Side-chain swaps in a minibinder against a winged helix-turn-helix domain

The target is a winged helix-turn-helix domain-containing protein from Collimonas humicola: MRRLFQRNRPAASKSLERYGNWVFDRPSSGISVEQDGDKQRFELTEREFRLALALFRKPGQAVSRAYLMKSMGHDGELTTRALDSQIYRLRAKLGLYAARGLRLQTVYGQGYRLETSDDSI

The starting binder is a helical minibinder of 84 residues: MLSEEEREKVIKRLDPLFEKMLNSIINYLRTGDEGYKVEYDGYLDEMVAIAKRNGFDFDEYFEKVKEYFDKRIDEVEEELKKQQ

Backbone model:
């Protein structure tokens, strides 16, 4: 049965969240991106998925390391260096060094920022 | 389209920068010295710029080295856990 109004249903329900051409599927911890008719899917751990989602939910904003650690569901065993390691891996896995129009940037003294890289001509 | 020779020339330029980048991450993980994060970002930016100038798809490069990259970081993280 179709829902009558969907404007108030959060994009973070148990189905899908969309950020541009990126789609986050919470039940599967899967991320996909579609570019020029090609779709690529990434299989992530729960921690990787939560980390990525936290960044994609705040595009263009510096997101603190403390916030990111909390988003991954850590319990005090995760150090800031371990978080930074996860960031390095996530950047590599999702190609967030401008390859798909997005760059995950270190904001020294603050944390990390996901930003567009299309302004480079 | 790049010829096979042109692709290999770009890879030969990227490989040493990749090793430096990876060593910077490793040094950061071992010391906590934030200067290594600046080094890491600098090497990555240089690699991306080299690939872009040569019409080389940087994603293809990193797909080739991803297992090695992850393995090296896994090894260092395991080493650090044993030092607690």
């Amino acid at each position: 049965m179709r829902r009558l109004f969907q404007r108030n249903r959060p994009a973070a329900s148990k189905s899908l969240e969309r950020y541009g051409n990126w789609v986050f599927d919470r039940p599967s911890s899967g991320i996909s991106v579609e570019q020029d008719g090609d779709k690529q899917r990434f299989e992530l751990t729960e921690r990787e998925f939560r980390l990525a989602l936290a960044l994609f939910r705040k595009p263009g904003q510096a997101v603190s390391r403390a916030y990111l650690m909390k988003s991954m569901g850590h319990d005090g065993e995760l150090t800031t260096r371990a978080l930074d390691s996860q960031i390095y891996r996530l950047r590599a896995k999702l190609g967030l060094y401008a390859a798909r129009g997005l760059r995950l940037q270190t904001v020294y003294g603050q944390g990390y920022r996901l930003e567009t890289s299309d302004d480079s001509i | 389209m790049l010829s096979e020779e042109e692709r290999e020339k770009v890879i030969k330029r990227l490989d040493p920068l990749f090793e430096k980048m990876l060593n910077s991450i490793i040094n950061y993980l071992r010391t906590g010295d934030e200067g290594y994060k600046v080094e890491y970002d600098g090497y990555l930016d240089e690699m991306v710029a080299i690939a872009k100038r040569n019409g080389f798809d940087f994603d293809e490069y990193f797909e080739k080295v991803k297992e090695y990259f992850d393995k090296r970081i896994d090894e260092v993280e395991e080493e650090l856990k044993k030092q607690q």

The site centres on the target's helical stretch from T80 to K93, flanked by R65, strand residue T106 and loop residues Y97, R100 and Y108. Every structure and binding effect here is computed, and none is measured. We compare each design with the reference, the best design so far. Swaps are always in the binder.

We begin with R30Q in helix 1, where the arginine only grazes target R81. Predicted binding is essentially unchanged, so the starting binder remains the reference. The glutamine makes a backbone hydrogen bond with R81, and binder D41 adds one to the backbone of target T106, to no evident benefit.

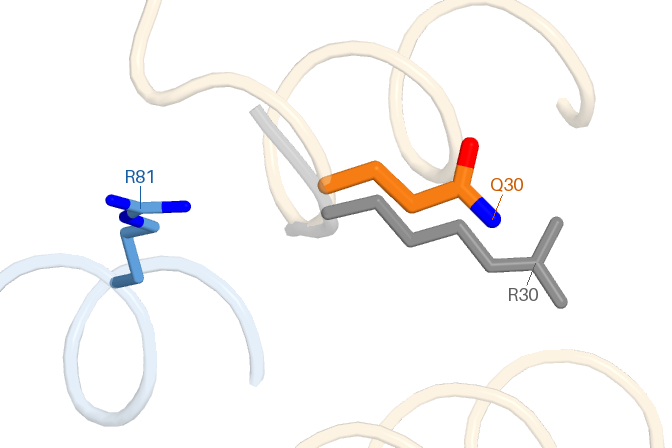
R30Q beside target R81, with the old side chain gray, the new one orange and the target's residues blue. Here and below, any dashes link polar atoms that lie close in one sampled model; the text follows the consensus of the predictions, so the two can differ.

I25F replaces a helix 1 isoleucine resting against target Y88. This design is predicted to bind more tightly and becomes the reference. The phenylalanine reaches target D84 and S85 as well as Y88, while binder F69 settles against target R89. The broader ring probably covers this face of the target helix more fully.

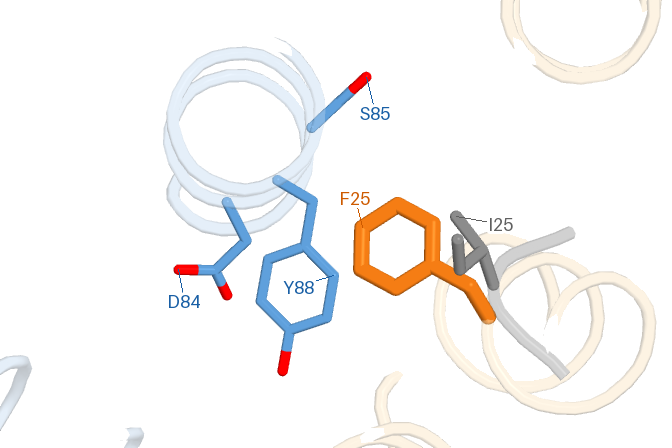
I25F with target D84, S85 and Y88.

Y40F removes the hydroxyl from a helix 2 tyrosine touching target Y88 and R91. The swap is predicted to destabilize the complex and is dropped. The ring keeps Y88 but loses R91, and binder F69 leaves target R89. The hydroxyl may help position the ring, though no hydrogen bond from it to the target appears.

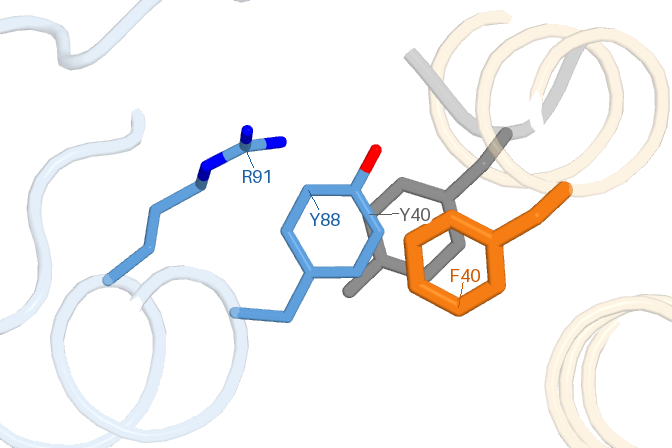
Y40F with target Y88 and R91.

Further along helix 2, V48E changes a valine that brushes target Y97. The design is predicted to bind more weakly, and we keep the valine. No reliable bound arrangement emerges, so we can only suppose that a charge suits this aromatic neighbour poorly.

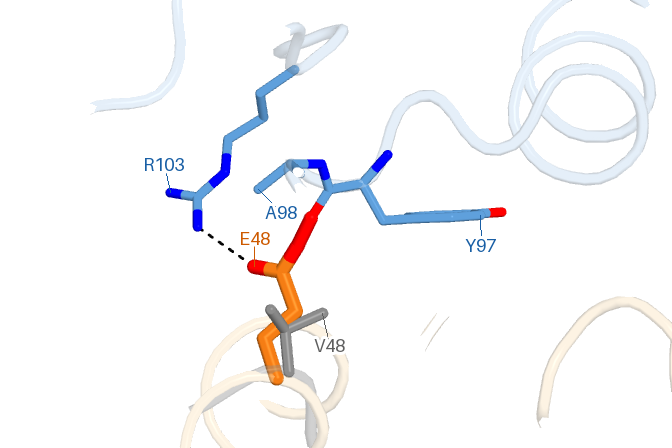
V48E near target Y97, A98 and R103.

G32Y puts a large ring on a loop glycine lying just within reach of target R81. It is predicted to destabilize the complex, so glycine stays. The binder's placement becomes uncertain. Perhaps the loop lacks room, or needs a backbone shape that glycine adopts more easily.

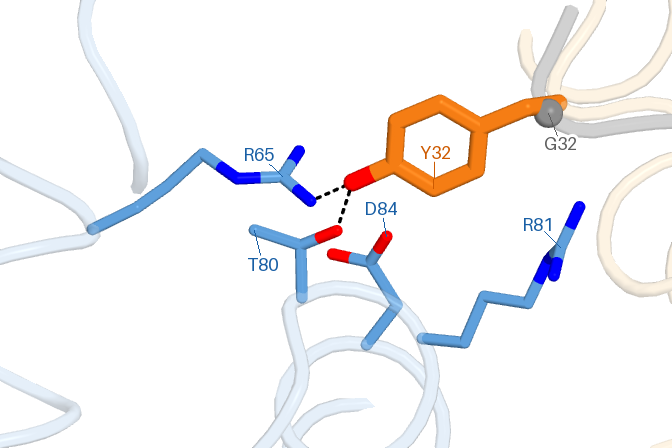
G32Y near target R65, T80, R81 and D84.

In helix 3, K66R exchanges a lysine that has no lasting contact with the target. The result is predicted to bind more tightly, and we take it as the reference. The arginine keeps the positive charge and has no lasting contact in this model either, leaving the gain unexplained.

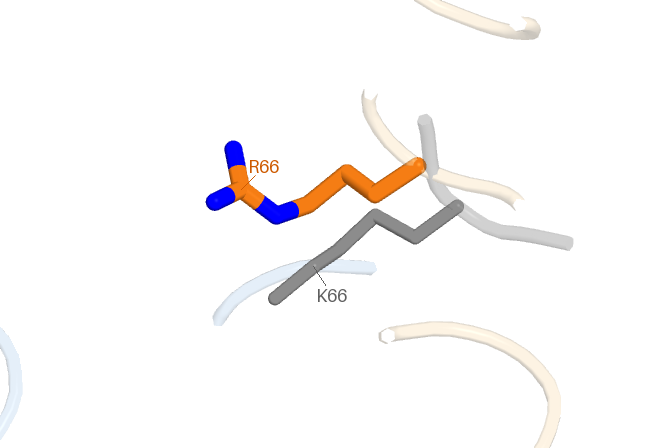
K66R, with no target residue close enough to draw.

G35V adds a branched side chain in helix 2, where the glycine makes no consistent target contact. This design is predicted to bind more weakly and is set aside. The valine skims target Y108, binder L44 meets target R91, and binder E34 moves away from target D84. These changes look harmless, so the cost may lie in valine's awkward fit within the helix.

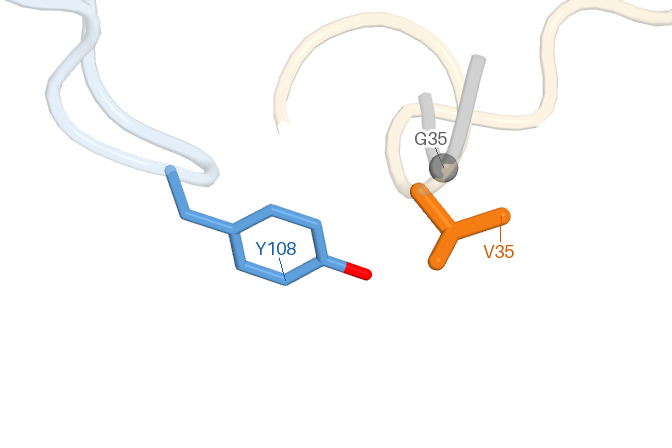
G35V beside target Y108.

D41S shortens a helix 2 aspartate that hydrogen-bonds to target Y88 and T106 and forms a salt bridge with R91. The complex is predicted to be strongly destabilized, and we retain the aspartate. The model cannot place this binder with confidence. Serine, short and uncharged, probably cannot hold that polar network together.

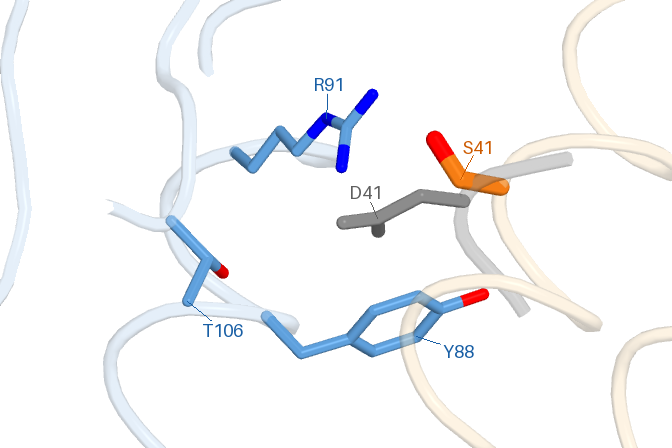
D41S with target Y88, R91 and T106.

F25A trims the ring lying against target S85 and Y88 to a methyl group. The design is predicted to bind much more weakly, so F25 stays. Alanine touches only Y88, and binder K37 and D41 both lose their contacts with that tyrosine. New contacts from binder R66 to the target A92 backbone and from binder F69 to Y88 do not compensate. Alanine, isoleucine and phenylalanine together suggest that more hydrophobic surface helps here.

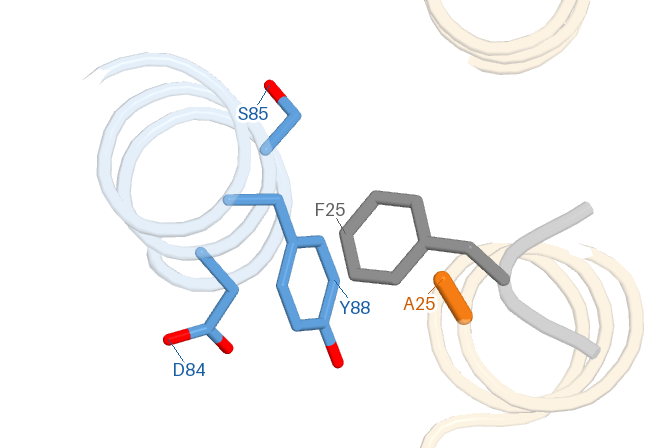
F25A with target D84, S85 and Y88.

E34V replaces a helix 2 glutamate that forms a salt bridge with target R65, touches Y108 and sits near the like charge of D84. A large destabilization is predicted, and the swap is discarded. Valine keeps the Y108 contact, which binder K37 now shares, but the bridge is gone, as is the hydrogen bond from binder D59 to target Y97. Pairing with R65 apparently outweighs any repulsion from D84.

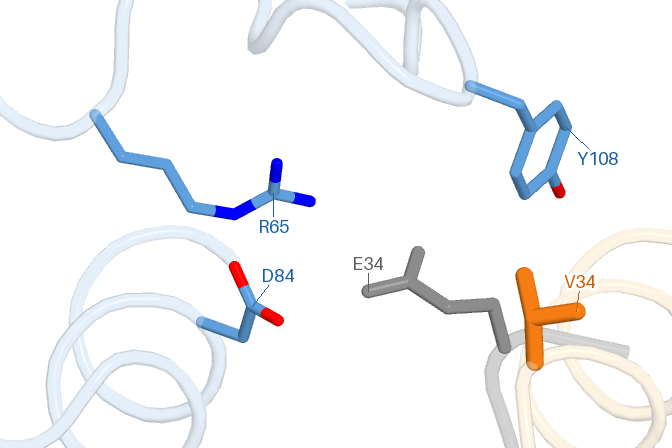
E34V with target R65, D84 and Y108.

Back in helix 1, L29Y enlarges a leucine that lies against target R81 and shares a backbone hydrogen bond with it. This binder is predicted to bind far more weakly, so leucine remains. With no trustworthy model of the complex, crowding by the longer, rigid side chain is only a guess.

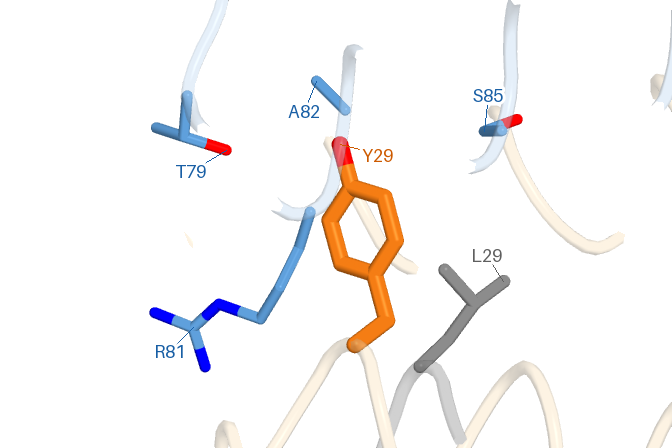
L29Y near target T79, R81, A82 and S85.

D70N neutralizes a helix 3 aspartate in marginal contact with target R89. The swap is predicted to stabilize the complex, and this design becomes the reference. Asparagine touches R89 just as lightly, so the contacts offer no explanation. An acid near an arginine is not automatically the better choice.

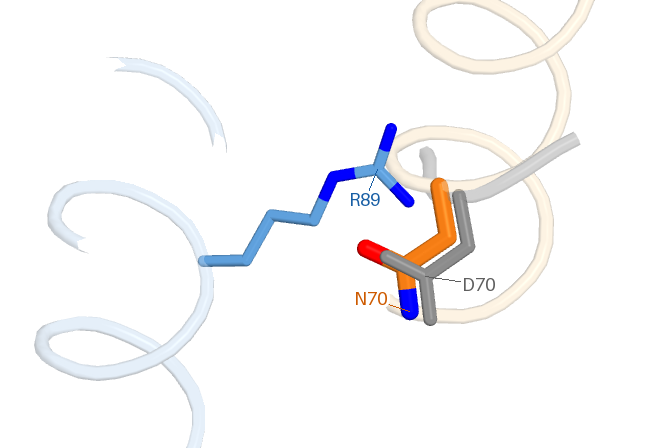
D70N beside target R89.

F62A removes a helix 3 ring that sits against target A92. The design is predicted to bind much more weakly and is not kept. Alanine merely brushes target Y97, and binder K37, D59 and F69 lose their contacts with target Y88, Y97 and R89, respectively. Such scattered losses suggest that the ring helps seat the whole binder.

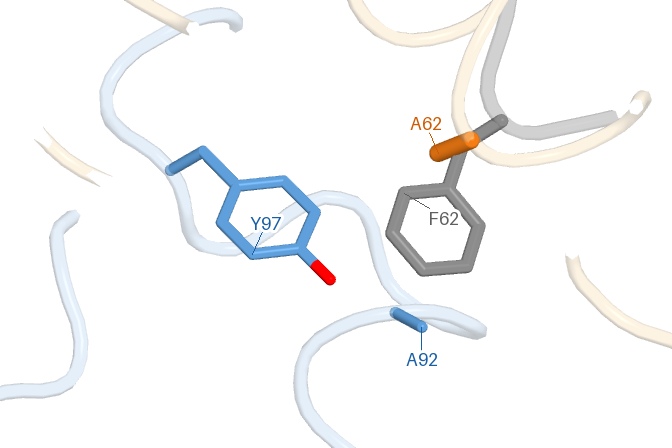
F62A with target A92 and Y97.

F62M offers a flexible hydrophobic chain in place of that same ring against A92. It too is predicted to destabilize the complex greatly, and F62 stays. Methionine leans toward target Y97, while binder R66 meets target A92 and K93. Binder K37 and D41 lose target Y88, and binder V48 loses Y97. Hydrophobicity alone seems insufficient, and both replacements point to the ring's size and shape.

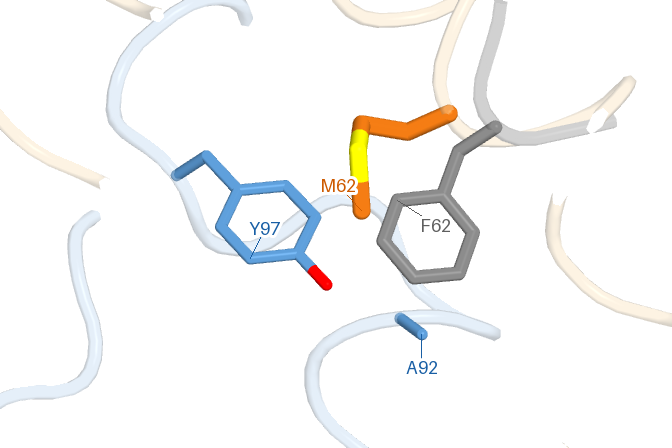
F62M with target A92 and Y97.

I26L changes a helix 1 isoleucine with no persistent target contact. The design is predicted to bind about as tightly as the reference, which we leave as it is. Leucine also stays clear of the target, so a similar side chain seems to serve equally well.

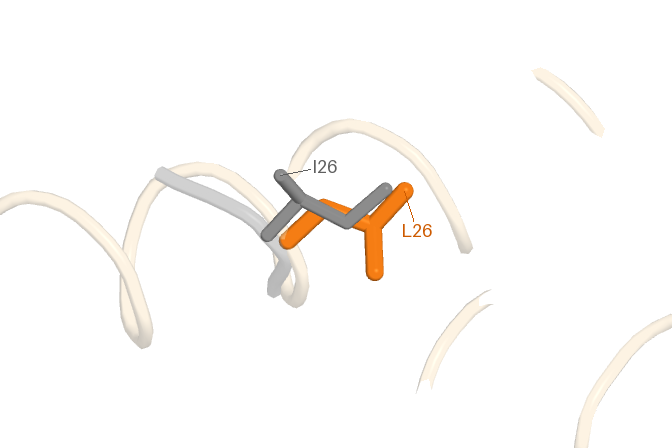
I26L, with no target residue near enough to show.

We return to Y40F, now in a reference carrying R66 and N70, where the tyrosine rests against target Y88. Again the design is predicted to bind more weakly, and tyrosine stays. Phenylalanine keeps Y88, but binder F69 once more loses target R89. The repeat suggests an indirect role for the hydroxyl in how the binder sits.

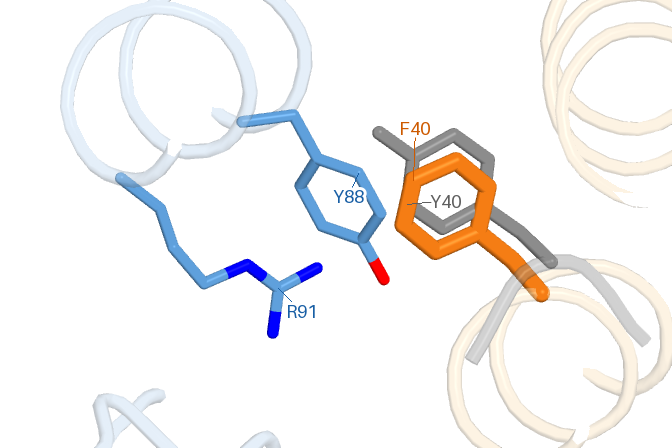
Y40F in the updated reference, with target Y88 and R91.

V48E also gets another look, with the valine now in fuller contact with target Y97. This time the swap is predicted to destabilize the complex severely, and we drop it. Again no dependable pose is found. Both results fit a preference for a nonpolar side chain against that ring.

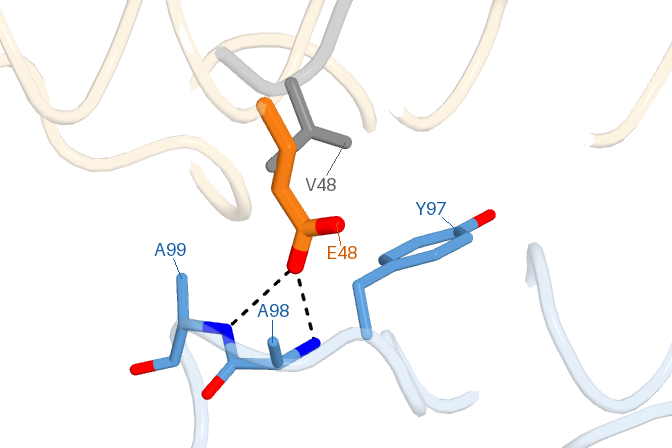
V48E in the updated reference, near target Y97, A98 and A99.

The best design overall carries I25F, K66R and D70N, and is predicted to bind much more tightly than the starting binder: MLSEEEREKVIKRLDPLFEKMLNSFINYLRTGDEGYKVEYDGYLDEMVAIAKRNGFDFDEYFEKVREYFNKRIDEVEEELKKQQ

Its interface is modelled with confidence, and in this model binder R66 hydrogen-bonds to the backbone of target A92, a possible clue to its benefit.

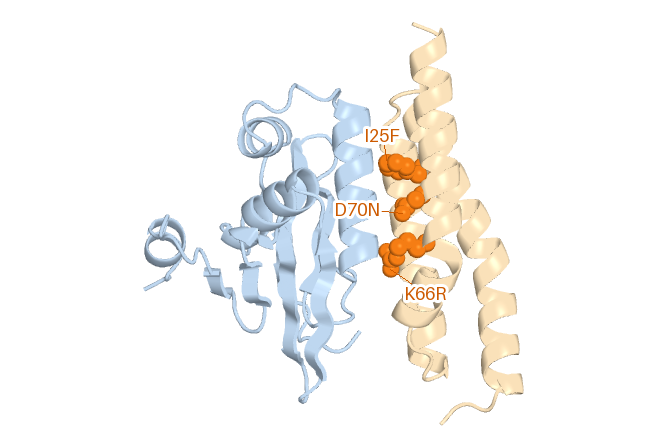
The whole final complex, with the target pale blue, the binder pale orange and the side chains that differ from the start as orange spheres.

So what does this target want? The predictions favor aromatic binder residues along its central helix: F25 over target D84, S85 and Y88, Y40 with its hydroxyl beside Y88, and F62 against A92. They favor acids at binder positions 41 and 34, paired with target R91 and R65, and moderate nonpolar side chains at 29 and 48, against target R81 and Y97. Arginine at 66 and asparagine at 70 are preferred for less clear reasons, while 26 and 30 tolerate the swaps tried.

Other binder contacts persist but are untested, including Y28 and K37 with target D84, D59 with Y97 and R100, and D74 and E77 with R89. The predictions argue against shrinking the rings at 25 and 62, removing the acids at 34 and 41, putting glutamate at 48, or adding bulk at 29 and at glycines 32 and 35.